# Changing a nanobody against a Roseobacteraceae tail assembly chaperone

The target is a tail assembly chaperone from Roseobacteraceae, or possibly one domain of it.

Target sequence: MDLNQLDMAEYAAAGAVLEVRHPATDEILMGDDKKPMTITLLGADSPAFKRAVQDIQAANQKRKNVSPAEQERNTVNALARATVGWSDNWTWDGQPFPYSPENCRRLYSERPWTRTQVDEFIADRANFFVKA

Starting nanobody, numbered sequentially along the chain: EVQLVESGGGLVQPGGSLRLSCAASGFTIDGYYMAWFRQAPGKEREFVAESPSARRTNYGASVVGRFTMSRDDSKNTVYLQMNSLRAEDTAVYYCAAFAGLALPREYQYWGQGTLVTVSS

Predicted structure:
């Protein structure tokens, strides 16, 4: 194996697809089209995510206390910066719920169970390594 | 005000069982990694179990097969069922919470702990 083939930052920046799971049953969530509901994510080794975390750490060093609400907002914002899209089959309140930065923050804020699925996915390098 | 309050500790004989509870207030545990750690006198704090969700749990090697962690997000509570207890399980057991961000994993909220003593 040539080390040029193991640039994990490059794999993380290329992104990967998470199939979202039901918070109680752990089965893959399906849209009305009977296809998996997915989120496309950058990995934790990606420059974009590393910058997001660094920005939060720098801001926190300038403050003595970070409230629970602020910490949750920081987590939501960092995960959103690692999110590049999701499948076309998302609905909310009977309406299409397309990817946008605003909708992404809404998802992670109002459906907190999504956050640990996303966080675990982006932290696992195996999810971003694509075997040729 | 964030609080994690452990309960259920006590004195138990070797081979016995205890069930610990951790009630959270000031935040909702949905969306958090919840965990149990323990610290025996004179030793470093040791990872026991972690639950990213109601269906997923990771265990430390010293307790796998004997301890079961669960969480009930609707009650804002996590549990640790400890079976087949041994003298070396004697420790103060702590509940902890971590909001995420892939690395590093540094638990932000901690309880005051509950003492478990395993002795004849």

All structures and effects of sequence changes here are computed predictions, not measurements.

## CDR3, and CDR2 at the target loop around Ala24

Taken on its own, Leu103Ala in the binder's CDR3 is predicted to be about neutral for binding. Leu103 only grazes target Val53, and alanine makes no lasting contact, so there is probably little to lose. The parent sequence, meaning the best design so far and the base for each mutant, stays the same.

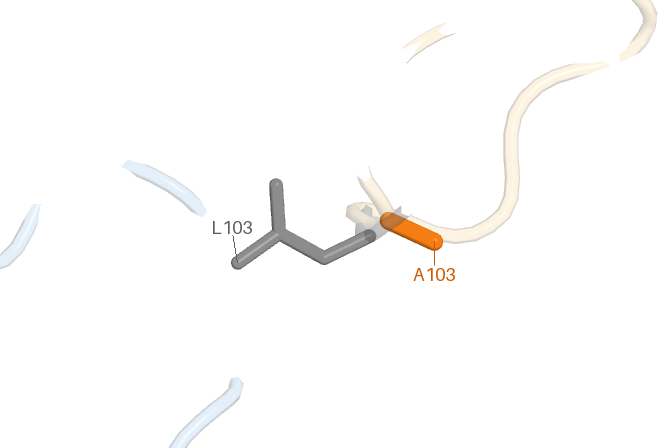
Leu103Ala, with the old side chain in gray and the new one in orange; target residues, blue in close-ups, are too distant to appear here. Dashes in these pictures mark polar contacts in a single prediction; the text counts only contacts that most of the models share.

With Arg55Phe/Tyr109Phe, the nanobody is predicted to bind more readily. In CDR2, Arg55 lies against target Ala24 and Asp26 and hydrogen-bonds to the Ala24 backbone. Phe55 gives up that bond but covers Thr25 as well, and neighboring Arg56 settles against target Glu120. In CDR3, Phe109 rests on target Pro68, which tyrosine only brushed. Either ring could account for the gain, and both changes enter the parent sequence.

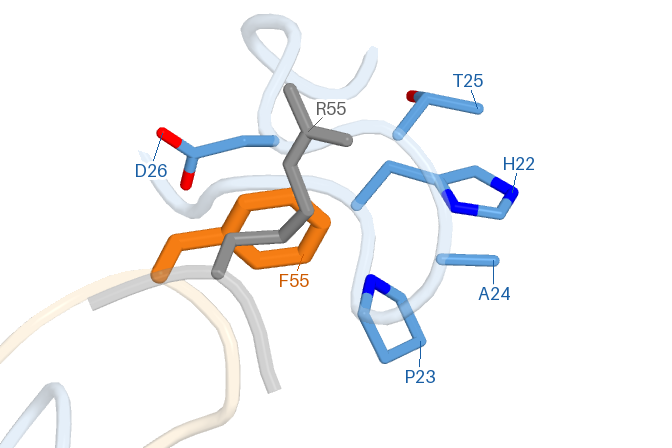
Arg55Phe beside the target stretch from His22 to Asp26.

Phe55Arg gives what is expected to be a far poorer binder than the parent sequence. Arginine recovers the bond to the target's Ala24 backbone but loses the broad contact from Ala24 to Asp26. Binder Tyr32 also loses its hydrogen bond to target Glu72, and Arg56 fits less closely against Glu120. This reversal isolates position 55 and suggests that a flat ring across the loop is worth more than the hydrogen bond.

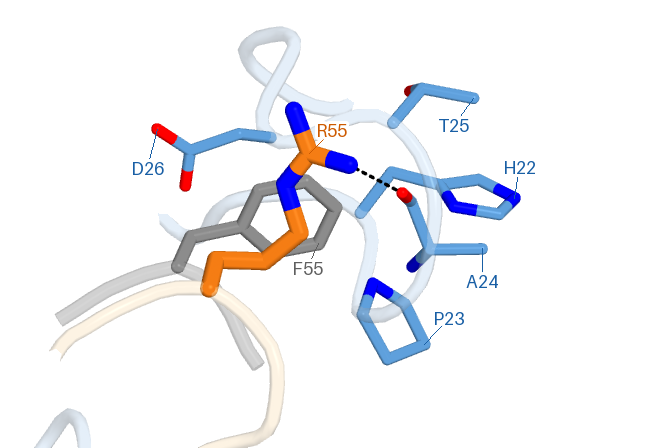
Phe55Arg with target Ala24, Thr25 and Asp26.

On this prediction, Phe55Leu/Arg56Phe/Leu101Ala would make binding much weaker. The mutant cannot be placed reliably on the target, so only the old contacts are known. It gives up the ring on the Ala24 loop, the salt bridge from Arg56 to target Glu120, and a leucine nestled among target Phe49, Thr75, Ala78 and Leu79. Alanine would probably leave that largely nonpolar patch underfilled, but any of the changes could be responsible.

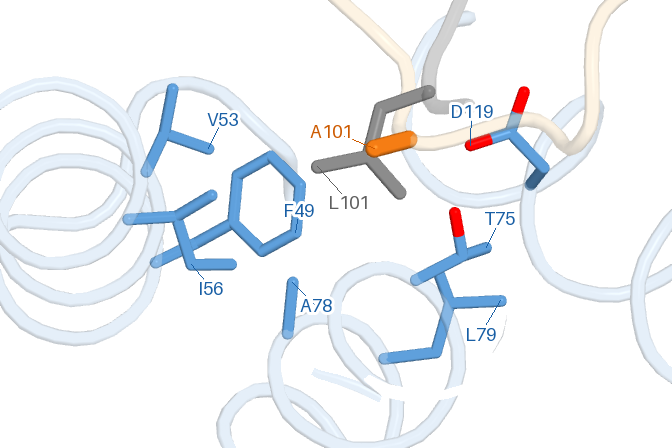
Leu101Ala among target residues including Phe49, Thr75, Ala78 and Leu79.

## The CDR loops and the helices bearing Glu72 and Asp119

Taken together, Tyr32Glu/Phe109Tyr is predicted to disfavor binding. In CDR1, Tyr32 leans on target Glu72 and hydrogen-bonds to it, whereas Glu32 pairs with target Arg115 instead. Tyr109 trades contact with target Pro68 for a bond to the Val66 backbone. Elsewhere, binder Phe98 reaches Pro68 and Gln71, while binder Asp30 loses its bond to the Trp113 backbone. A new salt bridge may be poor compensation for removing a ring and placing a negative charge near Glu72.

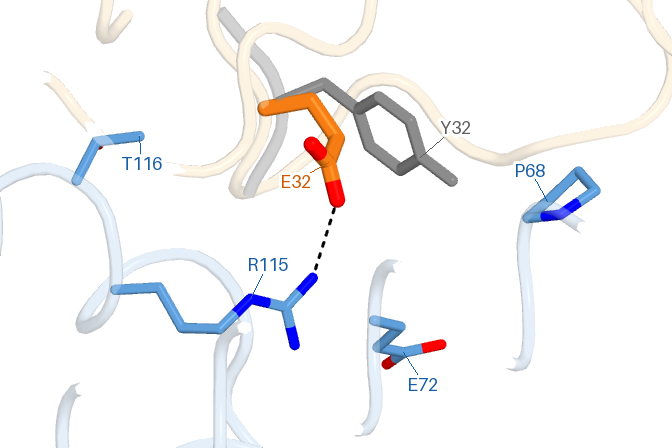
Tyr32Glu with target Pro68, Glu72, Arg115 and Thr116.

Carrying Phe55Arg/Ala99Lys/Ala102Ser, the nanobody is expected to bind far less readily, and no trustworthy complex emerges. In the parent sequence, the backbones of Ala99 and Ala102 hydrogen-bond to target Thr75 and Asp119, respectively. Such a close approach may leave little room for larger side chains, but losing Phe55 is already very costly by itself.

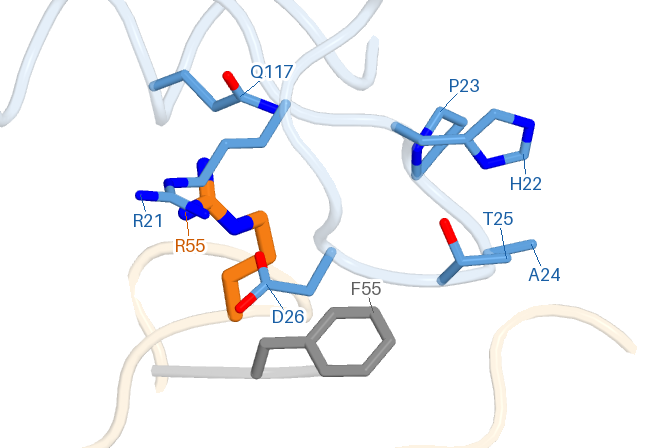
Phe55Arg, with the mutant laid onto the earlier design's pose, near target Arg21 through Asp26 and Gln117.

Tyr33Ser yields a much poorer predicted binder than the parent sequence. Tyr33 lies along target Thr116, Asp119 and Glu120 and hydrogen-bonds to Asp119. With serine, the binder's placement becomes uncertain. Serine keeps a hydroxyl, but presumably has neither the reach nor the surface to engage this helix.

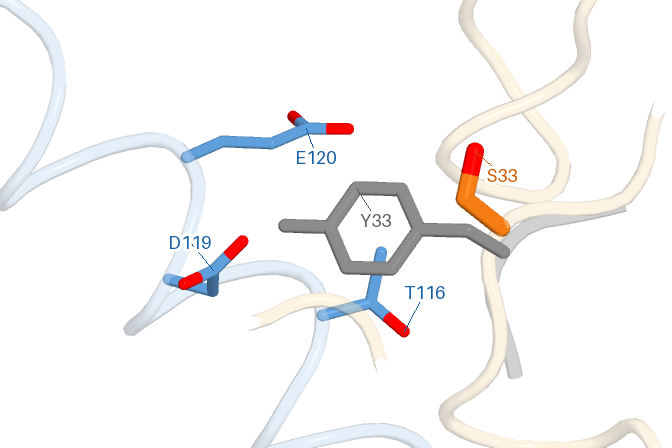
Tyr33Ser facing target Thr116, Asp119 and Glu120.

As modelled, Phe55Arg/Leu103Ala would weaken binding greatly. Arg55 merely skims target Asp26, Ala103 loses the contact that leucine now makes with target Ala123, and the bond from binder Tyr32 to Glu72 disappears. The result resembles that of Phe55Arg alone, so it says little against Ala103.

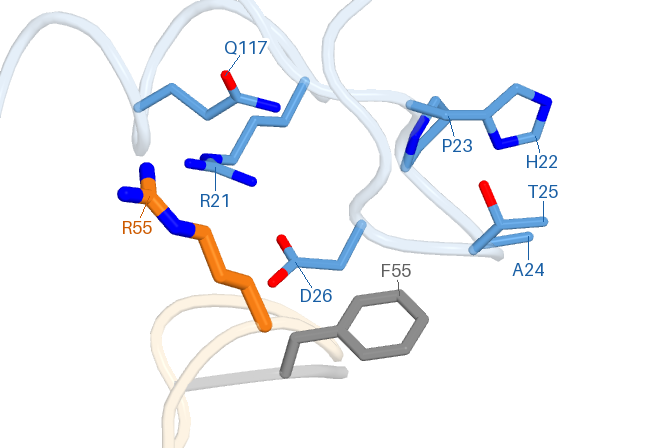
Phe55Arg near target Arg21, Ala24, Asp26 and Gln117.

As a set, Tyr32Trp/Leu103Ala/Phe109Tyr is predicted to favor binding. Trp32 keeps tyrosine's contact and hydrogen bond with target Glu72 and extends over Pro68 and Gln71. Tyr109 shifts from Pro68 to Gln71 and bonds to the target's Val66 backbone, while Ala103 lets go of Ala123. Binder Phe27 also meets Pro68, and Tyr33 gains a bond to the Glu120 backbone as Asp30 loses its bond to Trp113.

The indole is a plausible contributor, since it adds surface and can still donate a hydrogen bond, but its effect is not isolated. All three changes are carried forward.

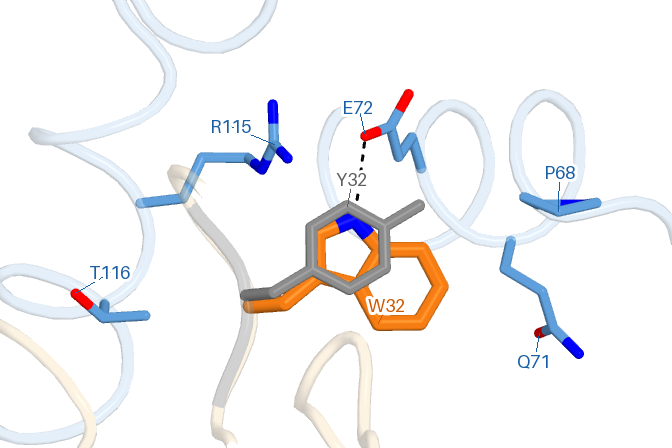
Tyr32Trp with target Pro68, Gln71 and Glu72.

Given Phe55Arg, this new parent sequence is predicted to bind less readily. Arginine touches target Ala24 and Asp26 and bonds to the Ala24 backbone, but misses Thr25, and binder Arg56 again loosens against Glu120. The penalty is smaller than before, perhaps because arginine keeps more of the loop contact here.

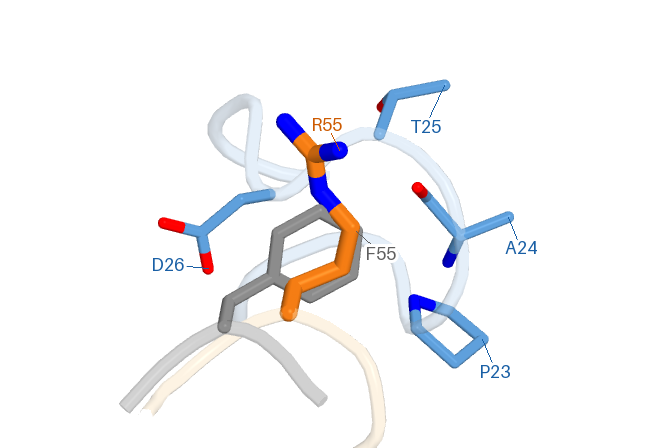
Phe55Arg alongside target Pro23 through Asp26.

Gly26Val/Asp30Ile/Trp32His is expected to make a poorer binder than the parent sequence. Val26, like glycine, hardly reaches target Pro68, and Ile30 adds target Trp113 to an existing contact with Pro112. His32 still touches Glu72 but loses the hydrogen bond, along with Pro68 and Gln71. Binder Phe27 and Ala99 also come away from Pro68 and Gln71, respectively. The smaller ring may cost more than the isoleucine adds.

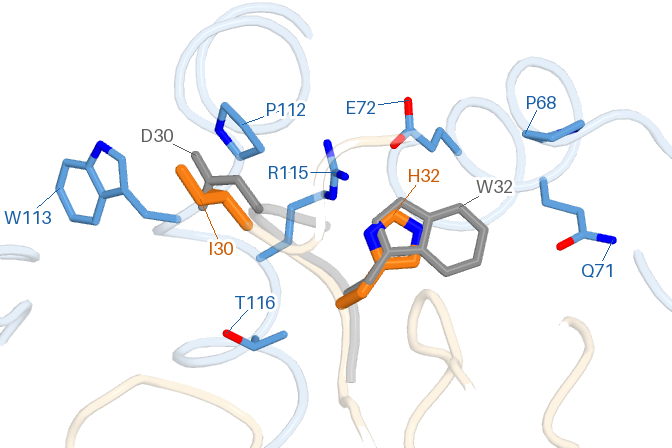
Trp32His and Asp30Ile with target Pro68, Gln71, Glu72, Pro112 and Trp113.

By this prediction, Tyr33Arg/Gln108His would make binding far weaker, and the mutant has no dependable docking arrangement. Arginine might look like a match for the target's acidic Asp119 and Glu120, but a flexible charged chain probably cannot reproduce the fit of the tyrosine ring. Gln108 touches and hydrogen-bonds to target Gln71, so its replacement may also contribute.

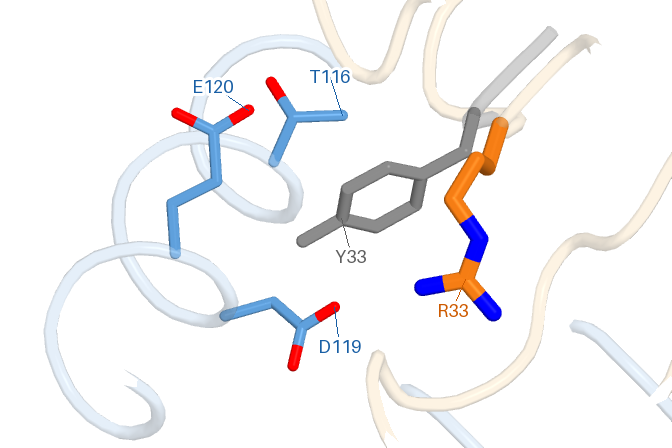
Tyr33Arg opposite target Thr116, Asp119 and Glu120.

## CDR3 near Val53 and CDR2 near Glu120

By itself, Pro104Leu is computed to favor binding. Pro104 has no persistent partner, while leucine reaches target Val53 and Gln57. Nearby, binder Leu101 gains target Ile56 but gives up Thr75 and a backbone bond to Asp119. Tyr33 loses its bond to the Glu120 backbone, and binder Glu50 ends up near that like-charged residue. The added nonpolar contact seems to outweigh these costs, and removing proline may also let the loop adjust. Leu104 joins the parent sequence.

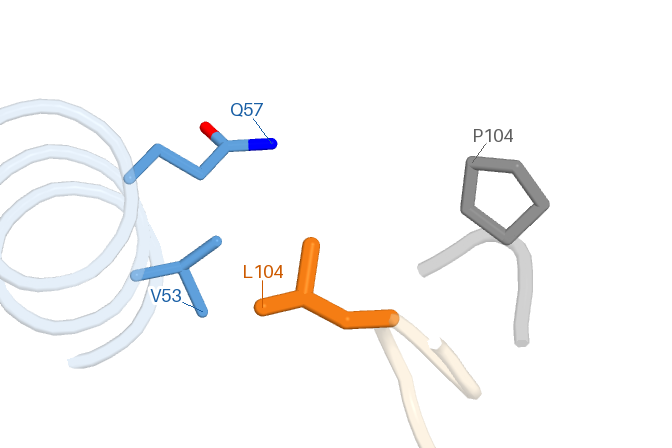
Pro104Leu with target Val53 and Gln57, the old binder laid onto the new pose.

With Arg56Lys, the nanobody is predicted to bind about as before. Lysine keeps the salt bridge to target Glu120 without arginine's close fit against it, which suggests that charge is the more important feature. The parent sequence retains arginine.

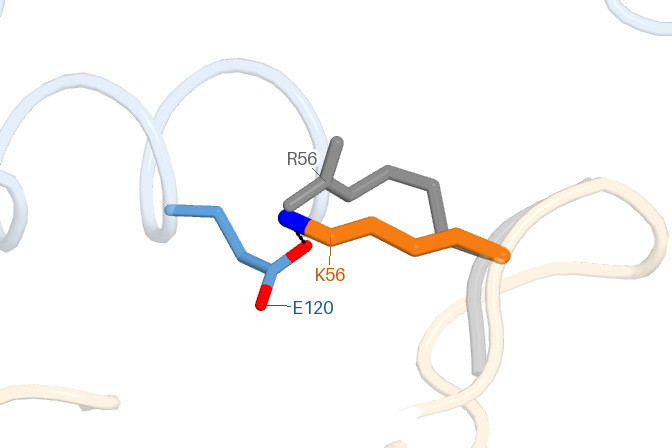
Arg56Lys next to target Glu120.

## CDR1 together with the Ala24 loop

In combination, Gly31Ala/Trp32Tyr/Phe55Arg is predicted to disfavor binding strongly. Ala31 rests on target Pro112, which glycine only brushed, but Tyr32 leaves the Pro68, Gln71 and Glu72 patch and just grazes Thr116. Arg55 sits against target Asp26 and Arg21, the latter a like charge. Despite some new contacts elsewhere, binder Val2 and Phe27 lose Pro68, and Tyr33 loses Glu120. Because Tyr32 reaches Glu72 in earlier designs, this looks like a wider shift of the interface.

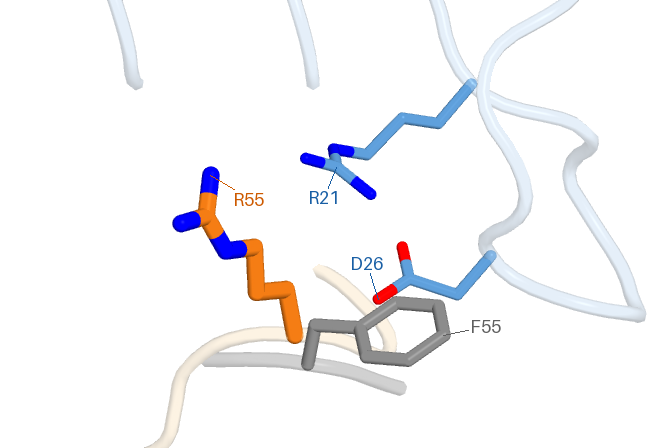
Phe55Arg with target Arg21 and Asp26, the old binder laid onto the new pose.

Bearing Tyr33Glu/Phe55Tyr, the nanobody is expected to bind much less readily. Glu33 holds none of tyrosine's contacts, plausibly because target Asp119 and Glu120 repel it. Tyr55 bonds to the target's Pro23 backbone and keeps Asp26, but no longer covers Ala24 and Thr25. CDR3 picks up contacts with Gln71 and Thr75, while Phe27 loses Pro68 and Trp32 loses Gln71. Position 33 is the likelier cause given the serine result, although Tyr55 is never tested alone.

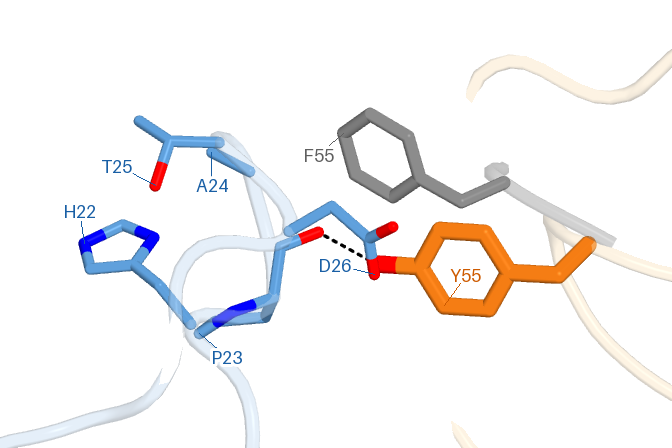
Phe55Tyr beside target His22 through Asp26.

Gly31Arg/Phe55Leu/Ala99Arg is modelled as a far poorer binder than the parent sequence, with no reliable placement to explain why. Gly31 lies at the edge of target Pro112, Arg115 and Thr116, and Ala99 sits against Gln71. Arginines could crowd both sites, and leucine lacks the flat face that Phe55 presents to the loop.

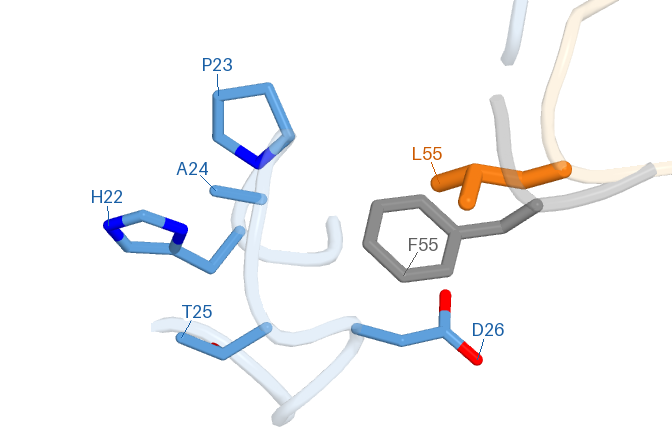
Phe55Leu with target residues including Ala24, Thr25 and Asp26.

## The whole interface

The best design overall carries Tyr32Trp/Arg55Phe/Leu103Ala/Pro104Leu, with position 109 back at its original tyrosine. Its interface is confidently modelled, and it is predicted to bind far better than the starting nanobody.

Final sequence: EVQLVESGGGLVQPGGSLRLSCAASGFTIDGWYMAWFRQAPGKEREFVAESPSAFRTNYGASVVGRFTMSRDDSKNTVYLQMNSLRAEDTAVYYCAAFAGLAALREYQYWGQGTLVTVSS

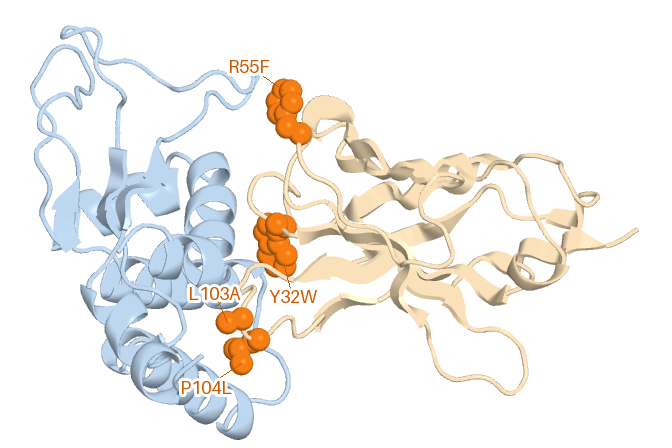
The final complex, with the target in pale blue, the binder in pale orange and side chains that differ from the start as orange spheres.

The predictions favor aromatic side chains on three patches of this target. Single changes support Phe55 across the loop from Ala24 to Asp26, and Tyr33 along Thr116, Asp119 and Glu120. Trp32 over Pro68, Gln71 and Glu72 also looks favorable, though it is only tested alongside other changes.

In CDR3, the models favor a nonpolar side chain at 104, where leucine meets target Val53 and Gln57. They also place Leu101 among Phe49, Ile56, Ala78 and Leu79, the Ala102 backbone on Asp119, and Gln108 and Tyr109 on Gln71, although the separate value of these contacts is unknown. Either arginine or lysine at 56 serves opposite Glu120, and position 103 tolerates alanine.

The predictions argue most clearly against arginine at 55 and against giving up the ring at 33. On the weaker evidence of combined changes, they also discourage a smaller or acidic residue at 32 and long, positively charged side chains at 31 and 99.